# Substitutions in a minibinder against inositol-tetrakisphosphate 1-kinase

The target was inositol-tetrakisphosphate 1-kinase from Ditrysia.

Target sequence: MDGVTHNKTIGLWMSNKKSQKLNWKEFIKACASHGYNLVRLDLDRSLEDQGPINVFLHKLTDVIAAADQGDPKASITISRVEQYLSNHPNITVIDPLDNVRILLNRYCYYSILQNEPSLHQQGIFTPSFAEFTTTNIEINIEIMRQRGVKFPVICKPTIAHGSKSAHDMIVIFNEKGLYVCKPPCVVQSFVNHNAVLHKVFLIGDRYHICERPSLKNFYASEDLEPIYYSTGEVCKADSQSTLSILDPHDKADITLTLNEDKIKTIIRILRKRIGLLLAGFDVVIDNVTGGHAVIDINVYPSYDNFPNFFEHLLDSIEEAESRNVNKVCNNGDCNGVYEDEYLGHKMNGLINVGMDPIRFGVTGMNIN

Starting binder sequence: MEYTEDEIFEAMEQWFDRELEKSKDDRFLLFQAYVILELNGFSKQQIKNVILRLIDKFGIDFDDDDDDDDFDYFLKQLF

Backbone model:
């Protein structure tokens, strides 16, 4: 039924800062309950010496971004990881590095969403957007016109990860304000949404939705100067930013209600087109039309307040591993399926030969 | 069924020795050993005794400059 009767190993990598924030006790409990040992990988050592592993769980997002930008140490690290994974195709990777790369570029993932007709048919859209690759204002104005991008706009860095500045954004109200744009960047039409952001965290087909403060309504103006802001300041749960407070004339007569069926549709499309297990996206509701606008997608988000996160994570990992092992075996690539096995003499049935100590007892003392 | 401290220790010793060859992350493995024992319903005293024997057997050193305060805090509560 499930894989709890086998010794399996999750090899984990994340930065030291992220490691300090994990609830390790709950994570280890979930791993043990699903029949997984957990090891923390050292990417400065041979990965072959740290295996075998069945699952590679990682948050290499910033390392991949740095490697793509030419950082030599990051490039060596990513090359080593990729070589190891290519030599072991039966390792289930959460998430495959190429799939992660899709979300590092805002222009790329906005284009994927824009080219998905099933979203548009259900009142789900990505606001019109254009990429600026030059500082030439006349070229940039023309591409905005061709793409239907209308002021006010949000200017966002094209690269969505890898630096603190990836979340520094600018509201621009008029053509004169475009001088602040630093290519490569994406400009996207601002959708007035009454200062409410819906963050969706997903683990495969499982999800959790939470509300956050968001930017107030803005209107085009020939007189307004660009407004610089950070999403980390404006949109955090306890935001003190005045940019998230509606102006007096912007009364919200009617609560803009999130349609959860549209959220499920977005999840299905992201799973189909991008194939990430661990992702999140931001939705705002157009305060005129009620349309659902997807304005950002994130790899391996914070998962703040996701109920039973580690249990859902391990359920999804186990499902993904089962599918990957079957796919590899069906293609004749079964050499690398490892079971962690030990030989020992145990008394009283606590630990028998062939049973992992994580799974003490033959009576099902673990969750079942 | 009740297990003696020696039986518990021998099982955990074999697991720890095997995993340490792969990981080299002895403090993290010790924390996993604690969680495994707790999940199996052993008493706090049984767990403490087994953990202390693992520390002694494998020479696990807590004096390293380790920035993971959660592991250190947790392990100190056992003593």
């Amino acid at each position: 039924m499930d894989g709890v009767t086998h010794n399996k190993t999750i090899g984990l990598w994340m930065s030291n800062k992220k490691s300090q924030k994990l609830n390790w006790k709950e994570f280890i409990k979930a791993c043990a309950s699903h029949g997984y040992n957990l090891v923390r990988l050292d990417l400065d050592r041979s990965l072959e010496d740290q295996g075998p592993i069945n699952v590679f769980l990682h948050k290499l997002t910033d390392v991949i971004a740095a490697a793509d930008q030419g950082d030599p140490k990051a490039s060596i690290t990513i090359s080593r990881v990729e070589q190891y994974l290519s030599n072991h195709p039966n390792i289930t990777v959460i998430d495959p590095l190429d799939n992660v790369r899709i979300l590092l570029n805002r222009y790329c993932y906005y284009s994927i969403l824009q080219n998905e007709p099933s979203l548009h048919q259900q009142g789900i859209f990505t606001p019109s957007f254009a990429e600026f690759t030059t500082t030439n204002i006349e070229i940039n104005i023309e591409i905005m016109r061709q793409r239907g991008v209308k002021f006010p706009v949000i200017c966002k860095p094209t690269i969505a990860h890898g630096s603190k500045s990836a979340h520094d954004m600018i509201v621009i109200f008029n053509e004169k304000g475009l001088y602040v744009c630093k290519p490569p960047c994406v400009v996207q039409s601002f959708v007035n949404h009454n200062a409410v952001l819906h963050k969706v965290f997903l683990i495969g087909d499982r999800y959790h939705i939470c509300e956050r403060p968001s930017l107030k309504n803005f209107y085009a103006s020939e007189d307004l100067e660009p407004i610089y802001y950070s999403t980390g300041e404006v949109c955090k749960a306890d935001s003190q930013s005045t940019l998230s407070i509606l102006d007096p004339h912007d009364k919200a007569d009617i609560t803009l209600t999130l349609n959860e069926d549209k959220i499920k549709t977005i999840i299905r499309i992201l799973r189909k087109r991008i194939g990430l297990l661990l992702a999140g996206f931001d939705v705002v509701i157009d305060n005129v039309t009620g349309g659902h606008a997807v304005i950002d997608i994130n790899v391996y988000p914070s998962y703040d307040n996701f109920p039973n996160f580690f249990e859902h994570l391990l359920d999804s990992i186990e499902e993904a591993e089962s599918r990957n092992v079957n796919k590899v075996c069906n293609n004749g690539d079964c050499n690398g399926v490892y079971e962690d096995e030990y030989l020992g003499h145990k008394m009283n049935g606590l630990i028998n030969v062939g049973m992992d100590p994580i799974r003490f007892g033959v009576t099902g003392m673990n969750i079942n | 069924m009740e297990y003696t401290e020696d039986e518990i220790f021998e099982a955990m010793e074999q697991w720890f020795d095997r995993e340490l060859e792969k990981s080299k992350d002895d403090r993290f493995l010790l924390f996993q050993a604690y969680v495994i024992l707790e999940l199996n319903g052993f008493s706090k005293q049984q767990i403490k005794n087994v953990i202390l024997r693992l520390i002694d057997k494998f020479g696990i050193d807590f004096d390293d400059d380790d920035d993971d305060d959660d592991f250190d805090y947790f392990l100190k509560q056992l003593f």

All structures and outcomes described here were computed, and none was measured in an experiment.

## V35Y

Replacing Val35 in the binder's second helix with tyrosine made predicted binding far weaker than that of the starting design, the initial reference. Valine had rested against target Lys25, Ile28 and Lys29, whereas the variant could not be placed reliably on the target. The aromatic ring was probably too large for the space between the helices.

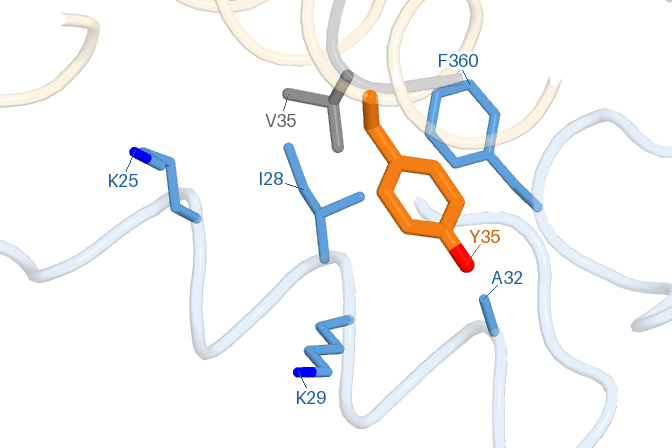
V35Y near target Lys25, Ile28 and Lys29, with the old side chain in gray, the new one in orange and target residues in blue. Only one of the repeated predictions is pictured each time, with dashes for its possible hydrogen bonds; a bond that most other predictions lack is treated as absent in the text.

## K22Y

K22Y, in the first helix, left predicted binding essentially unchanged. Lysine had lain against target Gly51, and tyrosine also reached Gln50 and Pro52 as the binder shifted. Broader contact with this loop brought no evident benefit, and the starting design remained the reference.

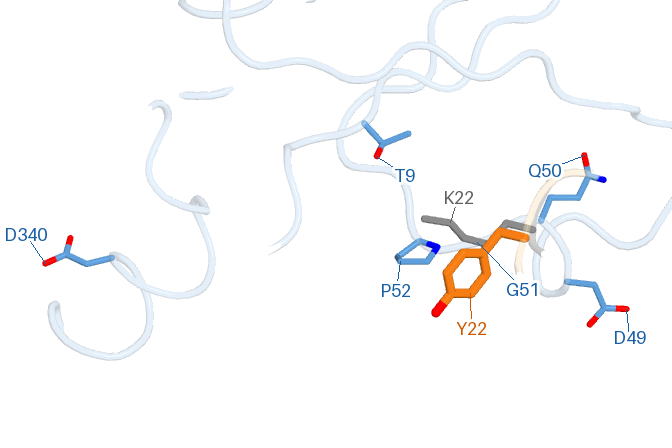
K22Y beside target Gln50, Gly51 and Pro52.

## D68Y

The loop substitution D68Y improved predicted binding and was carried forward. Asp68 had formed a salt bridge with target Arg40. Tyrosine found no lasting partner, but the binder moved and its neighbouring Asp69 took over the bridge. The gain may have come from this rearrangement, although the contacts alone did not explain it.

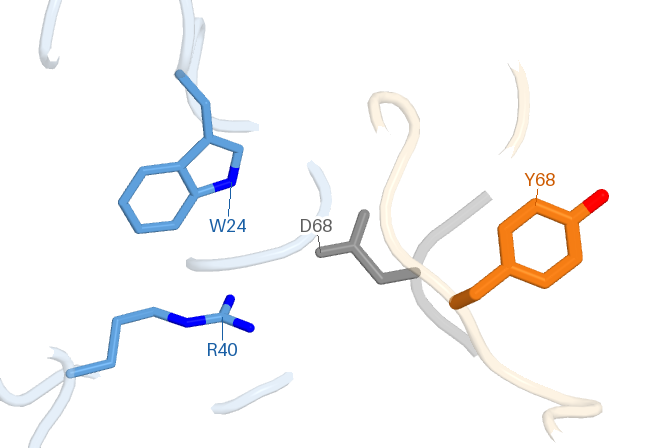
D68Y with target Trp24 and Arg40.

## E38D

Made on the D68Y reference, E38D had a negative predicted effect and was discarded. Glu38, in the second helix, had formed a salt bridge with target Lys25, which aspartate only grazed in a shifted complex. Aspartate keeps the charge but is one methylene shorter, suggesting that reach mattered here.

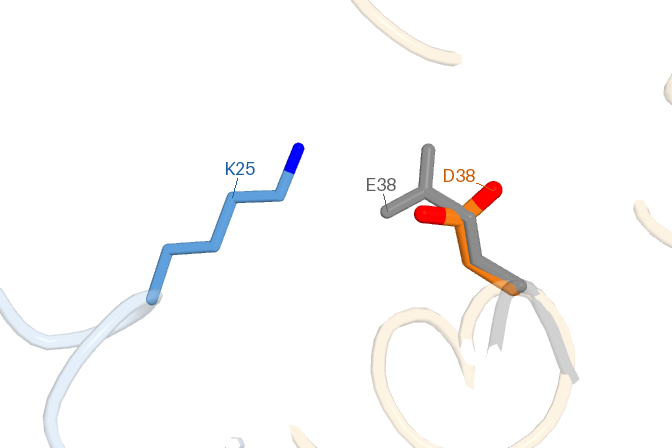
E38D with target Lys25.

## K22S

With K22S, the modelled interaction became weaker, so the reference was retained. In that design, the backbone of binder Lys22 was hydrogen-bonded to target Arg45. In the variant the binder moved, this bond was lost, and serine merely brushed target Val39, Gln50 and Gly51. A longer side chain may help to seat this part of the first helix.

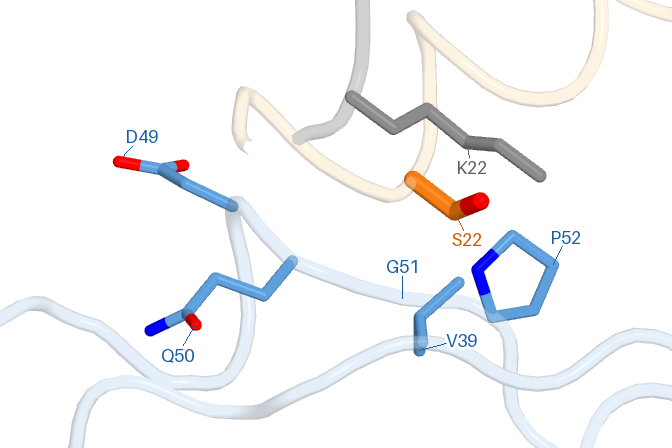
K22S near target Val39, Gln50 and Gly51.

## K22R

Arginine at the same position was predicted to be helpful, making K22R/D68Y the reference. As the binder repositioned, Arg22 kept the backbone bond to target Arg45, lay against Thr9 and Gln50, and formed hydrogen bonds to Thr9 and the backbone of Pro52. Its long side chain ends in several hydrogen-bond donors, a combination that plausibly suited this site better than lysine, tyrosine or serine did.

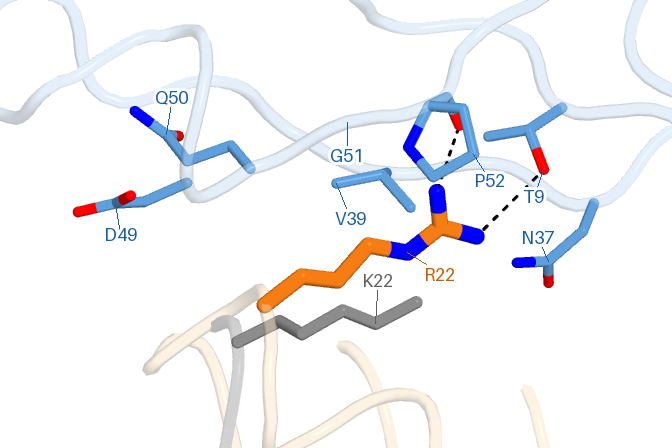
K22R among target Thr9, Gln50 and Pro52.

## M1T

M1T, at the binder's amino terminus, reduced predicted binding and was not kept. Methionine had only skimmed target Asn366, and threonine made no persistent contact. The binder nevertheless shifted, gaining contacts with target Lys25 and Lys29 while its Glu19, Arg22 and Phe31 lost those with target Asn37, Thr9 and Ile28, respectively. The cost therefore seemed indirect, with no clear local cause.

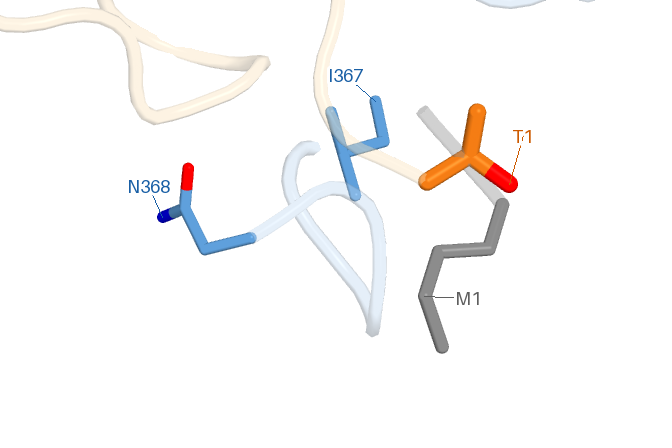
M1T with target Ile367 and Asn368.

## I8M

Predicted binding was stronger with I8M, which joined K22R/D68Y in the reference. Ile8, in the first helix, had lacked a stable target partner, whereas methionine reached target Met355, probably because its unbranched hydrophobic chain extends further. Binder Glu7 also gained a salt bridge with target Arg359, and binder Trp15 settled against target Asn352 and hydrogen-bonded to its backbone. These gains apparently outweighed the contacts lost with target Asn37 and Lys29.

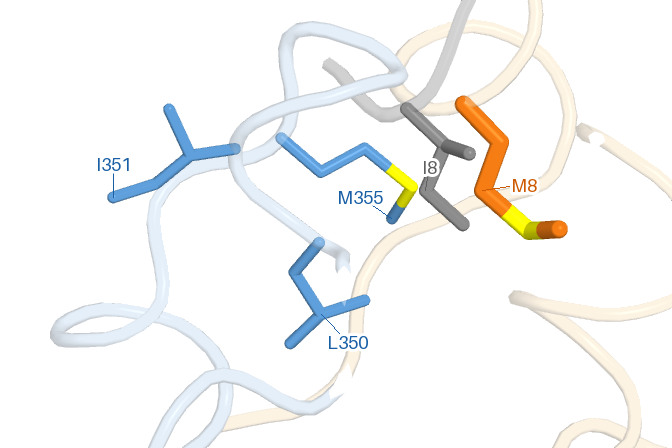
I8M near target Leu350, Ile351 and Met355.

## F42I

F42I, in the loop after the second helix, was predicted to be harmful and was dropped. Phenylalanine had nestled against target Met355 and Phe360, but isoleucine held neither. Hydrophobic character alone appeared insufficient without the reach and flat surface of the ring.

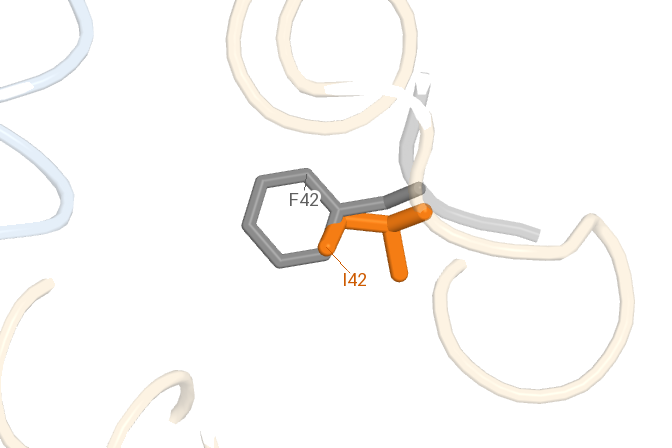
F42I, with the old binder superimposed on the new pose and no target residue near enough to be drawn.

## F31W

Enlarging Phe31 to tryptophan greatly reduced predicted binding, and the reference stood. From the second helix, phenylalanine had contacted target Trp24, Lys25 and Ile28, and tryptophan kept only the first two. The displaced binder gained contacts with target Lys25 and Lys29 but lost others with Val353 and Arg359. The larger ring may have prevented it from fitting both target helices at once.

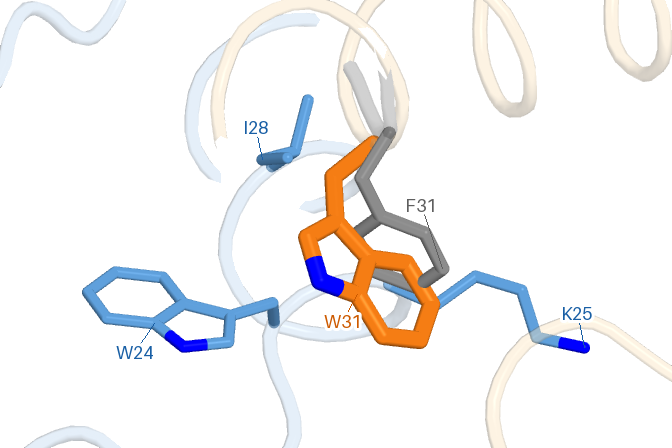
F31W against target Trp24, Lys25 and Ile28.

## I36V

The modelled interaction weakened with I36V, also in the second helix, and isoleucine was retained. It had touched target Gly349, Leu350 and Val353, while valine reached only Leu350. The binder shifted, regaining a hydrogen bond to target Asn37 but losing links to Asp356 and Arg359. Removing a single carbon probably left this hydrophobic patch underfilled.

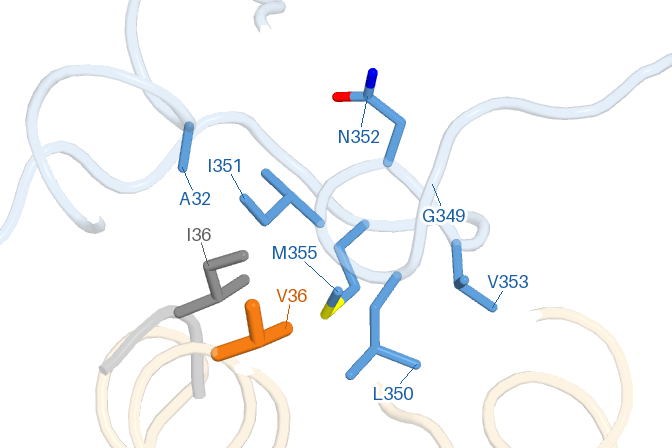
I36V near target Gly349, Leu350 and Val353.

## Y3Q

The predicted effect of Y3Q was negative, and the variant was set aside. In the binder's amino-terminal loop, Tyr3 had leaned on target Met355 and Arg359 and hydrogen-bonded to the backbone of Asp356. Glutamine sustained none of these contacts, and binder Trp15 parted from target Asn352 and Val353 as the complex rearranged. Since glutamine can also form hydrogen bonds, the ring's size and shape were probably important.

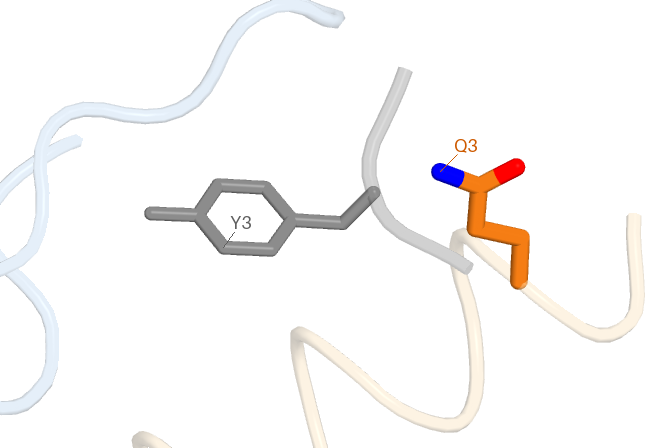
Y3Q, with the old binder overlaid on the new pose and no target residue close enough to appear.

## E7S

E7S, in the first helix, gave weaker predicted binding and was not adopted. Short, uncharged serine could not replace the salt bridge from Glu7 to target Arg359. The binder moved, and its Tyr3 lost hold of target Met355, Asp356 and Arg359, suggesting that the bridge also steadied the adjacent loop.

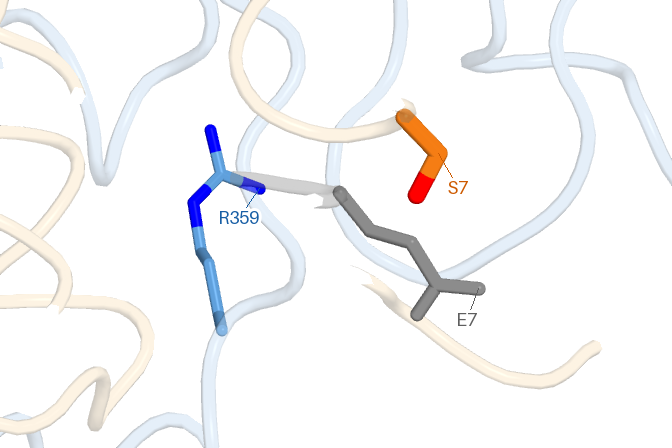
E7S with target Arg359.

## I8M/K22R/D68Y

The best design carried I8M/K22R/D68Y and formed a confidently modelled complex, with predicted binding far stronger than at the start.

Final binder sequence: MEYTEDEMFEAMEQWFDRELERSKDDRFLLFQAYVILELNGFSKQQIKNVILRLIDKFGIDFDDDDDYDDFDYFLKQLF

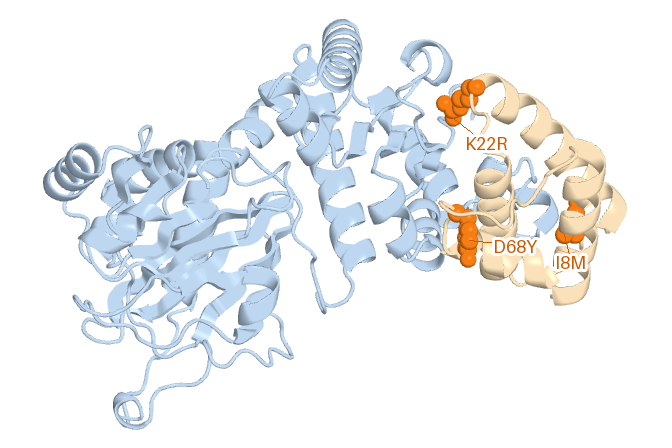
The final complex, with the target in pale blue, the binder in pale orange and the I8M/K22R/D68Y side chains as orange spheres.

The predictions favored a binder that covered two hydrophobic patches. Around target Trp24 and Ile28, they preferred phenylalanine at binder position 31 and compact valine at 35, beside the untested Phe28, Gln32 and Phe71. Along target Gly349 to Phe360, they preferred aromatic rings at binder positions 3 and 42, methionine at 8 and isoleucine at 36.

Around these patches, the favored polar side chains were long: glutamates at binder positions 7 and 38 for target Arg359 and Lys25, and arginine at 22 for the backbone of the target's Gln50 to Pro52 loop. Binder Tyr68 and Met1 were preferred for less clear reasons. The predictions argued against adding bulk at positions 31 and 35, removing the rings at 3 and 42, or shortening the side chains at 7, 22, 36 and 38.